Q: The target is a tail fiber assembly protein from Enterobacteriaceae.

Target sequence: MPPGKQIGTLNGKPALIDIPQPTKKELIAIAEVKKSQLREKADGEISWRQDAVDADIATDEETSTLTQWKKYRVLLMRVDTSTAPDIEWPTPPAVQAR

Starting minibinder: SETAEERLFRRYARGYARQLRALERRIRQIINRLKRLAKREADGEDVPRTRRSMKANSVKLFLAKNKYKRTLKDYNILKNWLQ

Modelled complex:
Amino acid sequence: MPPGKQIGTLNGKPALIDIPQPTKKELIAIAEVKKSQLREKADGEISWRQDAVDADIATDEETSTLTQWKKYRVLLMRVDTSTAPDIEWPTPPAVQAR
Amino acid sequence: SETAEERLFRRYARGYARQLRALERRIRQIINRLKRLAKREADGEDVPRTRRSMKANSVKLFLAKNKYKRTLKDYNILKNWLQ
């Protein structure tokens, strides 16, 4: 299938036509999925680092990164997906391997 | 004997048939996940997070069903023409 094309009809026969642009409702839905995925990542990165802080065994890097993820999550929850596709996504913290 | 055009559109139709089967599986998986999440909500397990996951999966289902409908329309155009 050529890129940007789909099957339609022309004079009663199949023909390649341009793919319609996503609807506003579809663009909002795509943004909602992205926001949900980013939220789940942030929750995971916060959860174990918060546990380390609470248990008094967090490193300085873990404490600093926890603060960065908490700030990121707040900014993420403020994202208004109804303005899709014109959305400014916050930048997540750099993630270090465990 | 089949023309080059008919052979090309038959290849596209087989591709759409594979996509439809994959979308049917994805839709079923999302529905089953929503059923599990509904039980978790009823049991009171982590209700705010469960409700967020239910909303996210409902949105995924909407997108998957839209993709299915469009793919099915294209498949039917080709199938009817190739008869």

A: Every structure and binding outcome here is computed by prediction, and none is measured.

Q: The first round is V59Y. Val59, on the binder's second helix, rests against the target's Ala29, Glu32 and Val33. What does tyrosine do there?

A: The variant ranks lower, so the starting design remains the incumbent. The model cannot place the mutant on the target with confidence, leaving no new contacts to inspect. A bulky ring may simply not fit so close to the target helix.

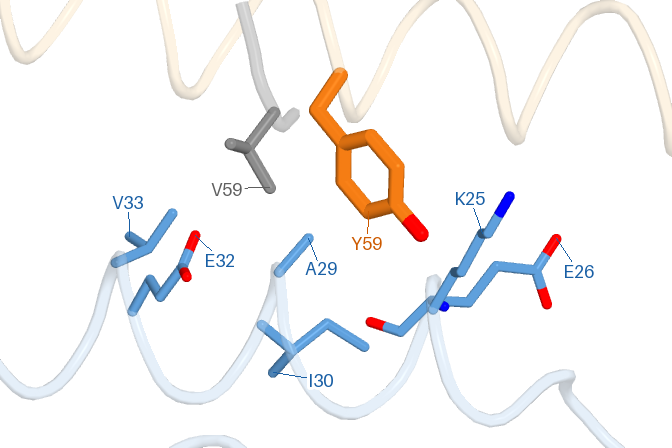
V59Y is shown with target residues including Ala29, Glu32 and Val33, with the old side chain gray, the new one orange and the target's residues blue. Here and below, any dashes link polar atoms that lie close in one sampled model; the text counts only contacts that most of the models share.

Q: What about W81Y? Trp81, near the end of the same binder helix, lies against Lys13 and Pro14 on a target strand.

A: Predicted affinity increases greatly, and this becomes the incumbent. Tyr81 keeps the contact with Pro14 but gives up Lys13, while the binder's Tyr16 gains a hydrogen bond to the backbone of target Ile7. The smaller ring may let the binder settle better against the strands.

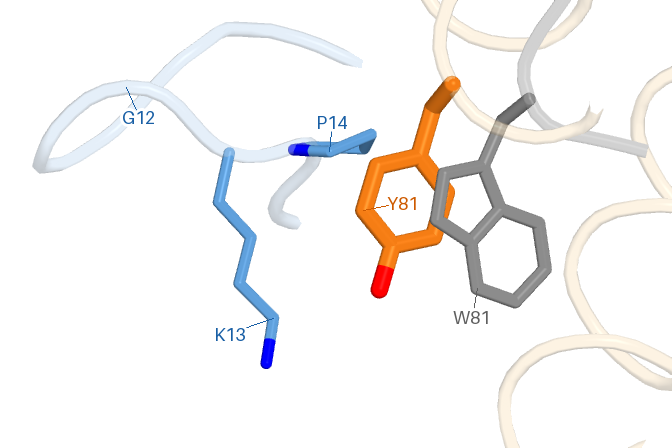
W81Y appears beside the target's Gly12, Lys13 and Pro14.

Q: With Tyr81 carried forward, the next mutation is R52K. Binder Arg52 forms a salt bridge with target Asp43 and lies against target Arg39, despite their like charges. How does lysine compare?

A: By the model, it is far less likely to bind. Lys52 stays near the positive charge of Arg39 but loses both the packing and the salt bridge. Arginine's longer reach and flat guanidinium group probably offset the repulsion in a way that lysine cannot.

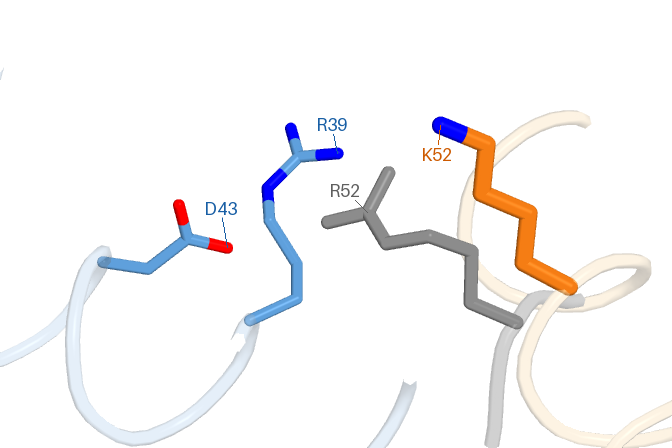
R52K is drawn with the target's Arg39 and Asp43.

Q: Binder Asn66 makes a hydrogen bond to Glu26 on the target helix. What happens with N66K?

A: Predicted affinity decreases, so Asn66 stays. Lys66 lies against Glu26 and forms a salt bridge with it, but the binder's Phe62 and Leu63 both lose contact with that glutamate. The new charge pair seems not to repay the packing it disturbs.

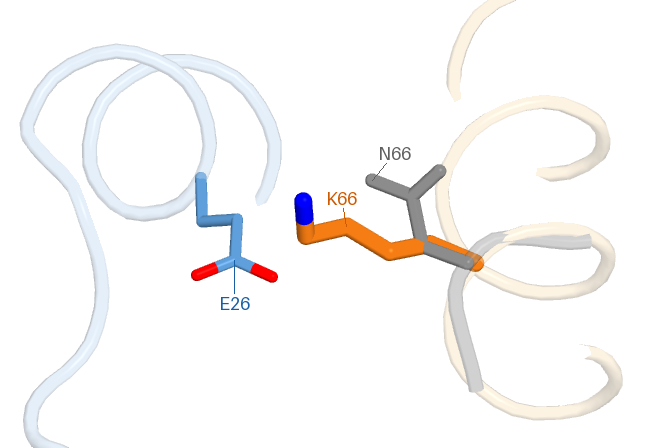
N66K is shown next to the target's Glu26.

Q: Binder Asp74 sits against Ile7 on a target strand. How does D74A fare?

A: It ranks higher and joins W81Y in the incumbent. Ala74 still touches Ile7, and the binder's Val59 picks up a contact with target Glu32. A methyl group is plausibly a better neighbor for isoleucine than a carboxylate, which is costly to shield from water.

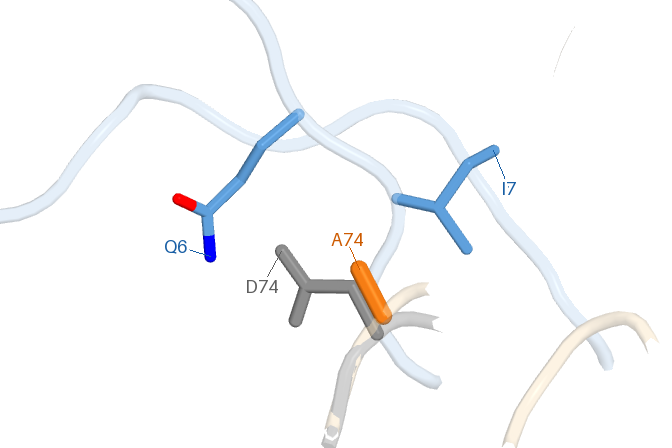
D74A appears with the target's Gln6 and Ile7.

Q: Next is L63V. Binder Leu63 nestles among the target's Glu26, Ala29 and Ile30. What is the result?

A: Predicted affinity decreases sharply, and leucine is retained. Val63 reaches only Ile30, and the binder's Val59 loses its contact with target Glu32. Valine is also hydrophobic, but it is shorter and branches nearer the backbone, so it probably has the wrong shape for this patch.

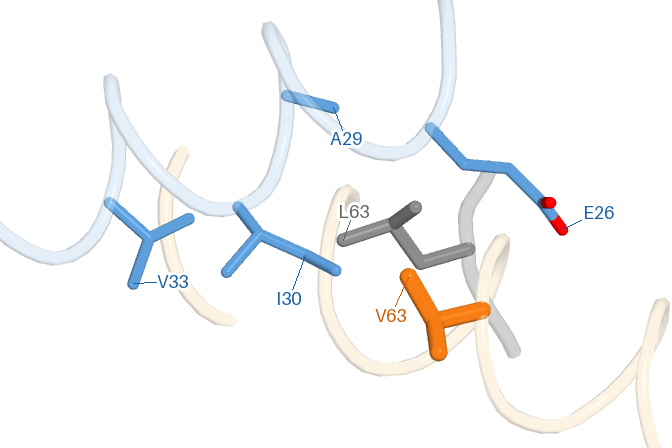
L63V is drawn among the target's Glu26, Ala29, Ile30 and Val33.

Q: And L78N? Binder Leu78 contacts the target's Ile7 and Pro14.

A: That variant ranks far lower than the incumbent. No reliable bound arrangement emerges, so the reason has to be inferred from the old contacts. Ile7 and Pro14 offer a nonpolar surface that leucine appears to fit, and a shorter, polar amide would cover it poorly.

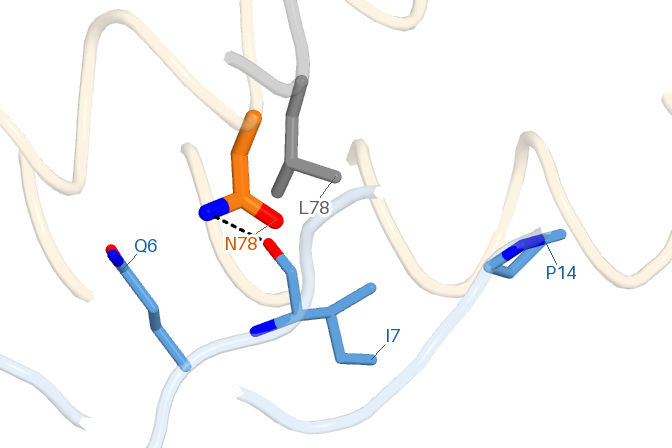
L78N is shown with the target's Gln6, Ile7 and Pro14.

Q: Ala38, on the binder's first helix, has no consistent contact with the target. What does A38S do?

A: Predicted affinity is essentially unchanged, and the incumbent stands. Ser38 makes no lasting contact either, so the added hydroxyl is presumably too far from the interface to matter.

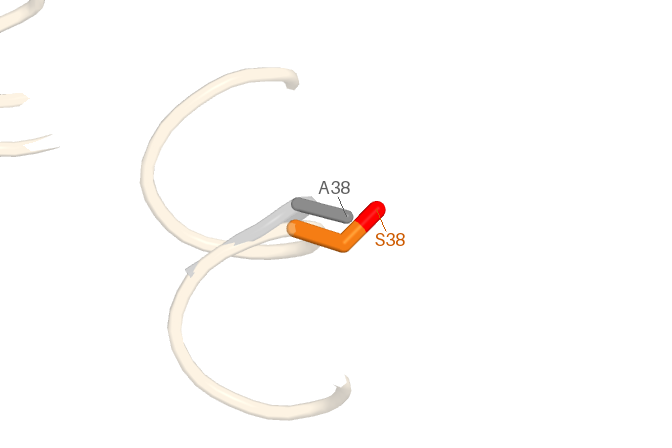
A38S is shown with no target residue near enough to draw.

Q: L78F returns to binder Leu78 and its contacts with target Ile7 and Pro14. How does phenylalanine do?

A: The model finds it much less likely to bind, and Leu78 stays. It again fails to settle on a trustworthy complex. Since a polar side chain and a larger nonpolar one both fare badly, this position probably depends on leucine's size and shape as well as its hydrophobicity.

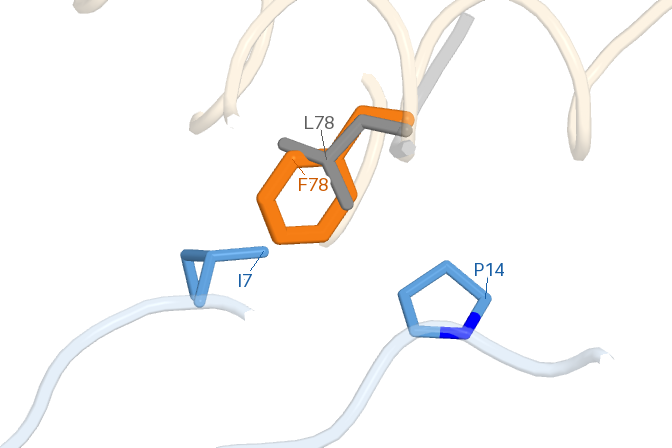
L78F appears beside the target's Ile7 and Pro14.

Q: Ser53, on the binder's second helix, makes no persistent contact with the target. What comes of S53K?

A: It ranks about level with the incumbent and is not carried forward. Lys53 only grazes the target's Glu40. The charges are complementary, but a flexible lysine that forms no stable salt bridge probably adds little.

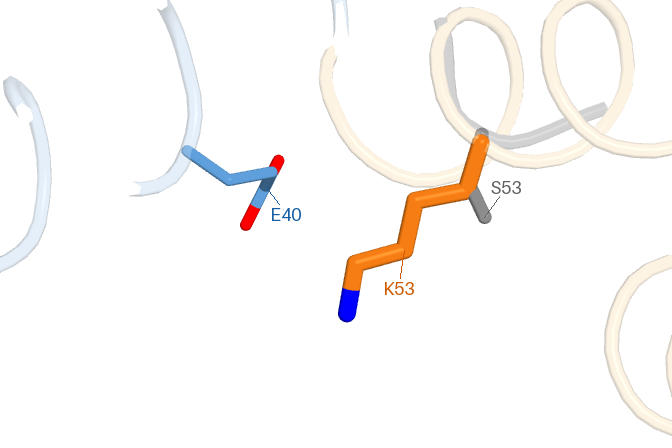
S53K is drawn near the target's Glu40.

Q: The next round is V59A. In the incumbent, binder Val59 touches the target's Ala29, Glu32 and Val33. Where does alanine rank?

A: It ranks higher, making W81Y+D74A+V59A the incumbent. Ala59 itself contacts only Ala29, but the binder's Lys55 now lies against target Glu32 and forms a salt bridge with it. A smaller side chain may make room for that pairing, which would also fit the poor result with tyrosine.

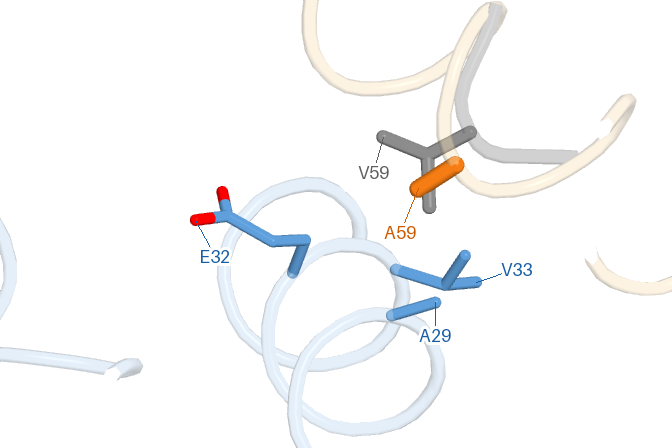
V59A is shown facing the target's Ala29, Glu32 and Val33.

Q: Binder Phe62 lies across the target's Lys25, Glu26 and Ala29. What follows from F62N?

A: Predicted affinity decreases, so Phe62 is kept. Asn62 merely brushes Lys25 and Ala29. The ring likely works by covering alanine and the hydrocarbon portions of the charged side chains, a surface that a small amide cannot span.

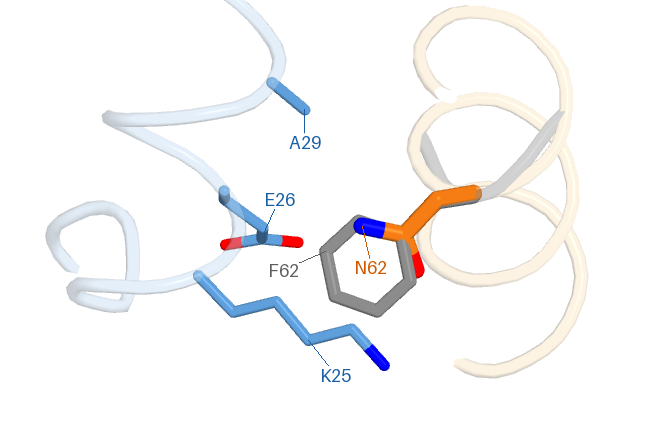
F62N appears with the target's Lys25, Glu26 and Ala29.

Q: What about A59G, where binder Ala59 now rests on target Ala29?

A: This design is less likely to bind, by the model, and alanine remains. Gly59 makes only glancing contact with the target's Ala29 and Val33, and binder Phe62 loses its hold on Ala29. The methyl group seems to supply useful packing without crowding, and glycine may also loosen the helix.

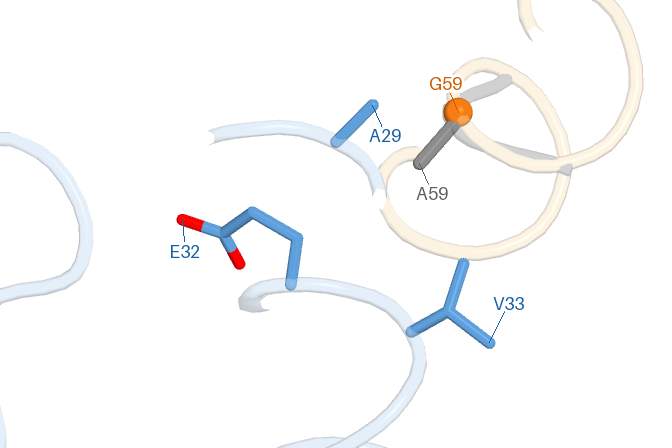
A59G is drawn with the target's Ala29, Glu32 and Val33.

Q: Binder Lys60 leans on target Val33. How does K60S turn out?

A: The ranking hardly moves, and the incumbent keeps Lys60. Ser60 scarcely reaches Val33, and binder Lys55 loses its packing and salt bridge with target Glu32. The contacts do not explain why this costs so little, and the result cautions against crediting that bridge alone for the gain from V59A.

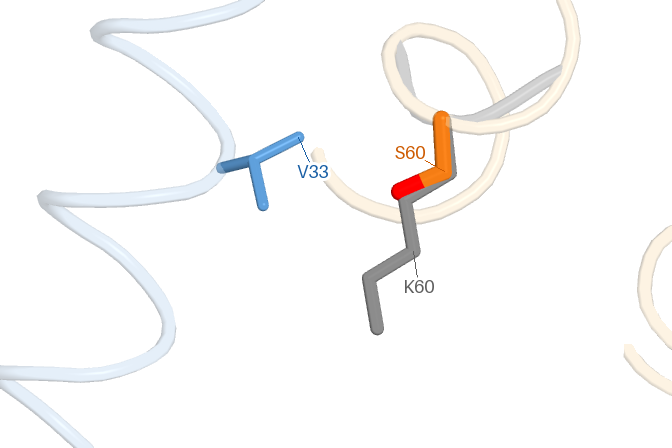
K60S is shown beside the target's Val33.

Q: On the binder's first helix, Phe9 touches target Pro14. What is the effect of F9W?

A: Predicted affinity stays about the same, so the mutation is not adopted. Trp9 reaches the target's Ile7 as well as Pro14, while the salt bridge from binder Lys55 to target Glu32 disappears. These changes may cancel, or neither may matter much.

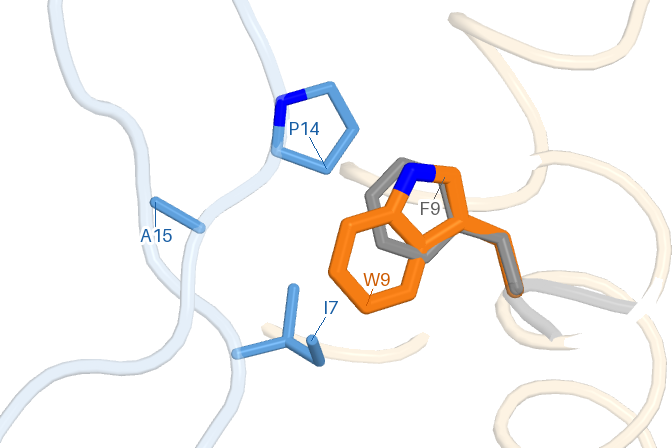
F9W appears with the target's Ile7, Pro14 and Ala15.

Q: L63Y changes binder Leu63, which contacts the target's Glu26, Ala29 and Ile30. What does the model say?

A: The variant ranks far lower and is set aside. Tyr63 still touches Glu26 and Ile30 but loses Ala29, as valine does. A long, flat ring probably cannot tuck against the target helix the way leucine can.

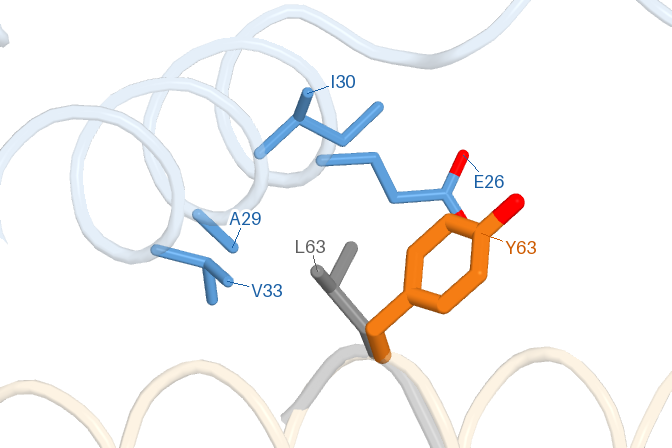
L63Y is drawn among the target's Glu26, Ala29, Ile30 and Val33.

Q: And L63F, replacing that same leucine against target Glu26, Ala29 and Ile30?

A: Predicted affinity decreases steeply, and the incumbent holds. Phe63 keeps only Ile30, and a new contact between binder Phe9 and target Ile7 does not make up for the loss. Phenylalanine lacks tyrosine's hydroxyl yet also fares badly, which points to shape as the likely problem.

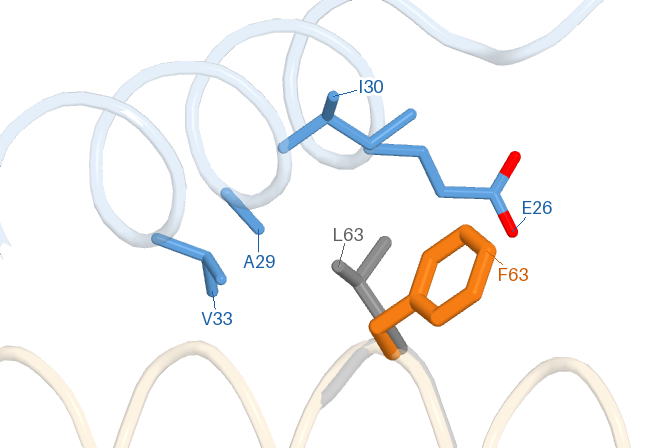
L63F is shown with the target's Glu26, Ala29, Ile30 and Val33.

Q: Which design is best overall?

A: It is W81Y+D74A+V59A, which ranks far higher than the start and has a confidently predicted interface.

Final sequence: SETAEERLFRRYARGYARQLRALERRIRQIINRLKRLAKREADGEDVPRTRRSMKANSAKLFLAKNKYKRTLKAYNILKNYLQ

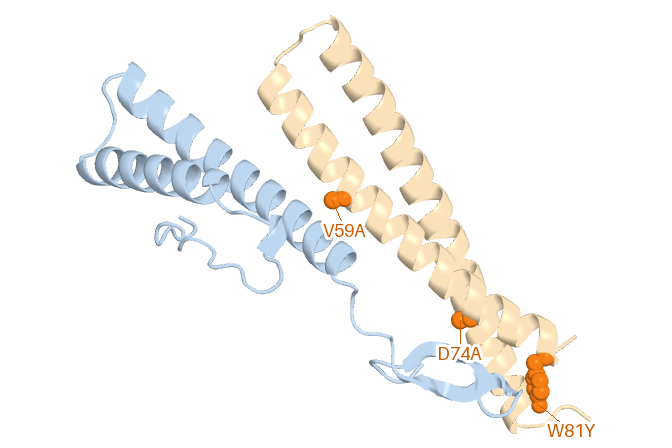
The whole final complex is shown with the target pale blue, the binder pale orange and the side chains that differ from the start as orange spheres.

Q: What does this target want from a binder?

A: The predictions favor closely fitted side chains over two neighboring surfaces. On the target's strands, around Ile7 and Pro14, they favor leucine at binder position 78, alanine over aspartate at 74 and tyrosine over tryptophan at 81. The binder's Tyr12, Tyr16 and Ile77 also cover this region, with Tyr16 hydrogen bonding to the target backbone, though no mutation tests them.

Along the target helix, from Lys25 to Val33, they favor leucine at binder position 63, the ring of Phe62 and a small alanine at 59. Among the binder's polar residues, Asn66 is preferred to lysine opposite target Glu26, and Arg52 to lysine beside target Arg39.

The model disfavors valine or aromatic rings at binder position 63, asparagine or phenylalanine at 78, asparagine at 62, and tyrosine or glycine at 59. Positions 9, 38, 53 and 60 tolerate the mutations tried, without benefit. Overall, the predictions favor preserving the fit of the binder's Leu63 and Leu78, and matching a residue's charge or hydrophobicity is not enough to make a safe replacement.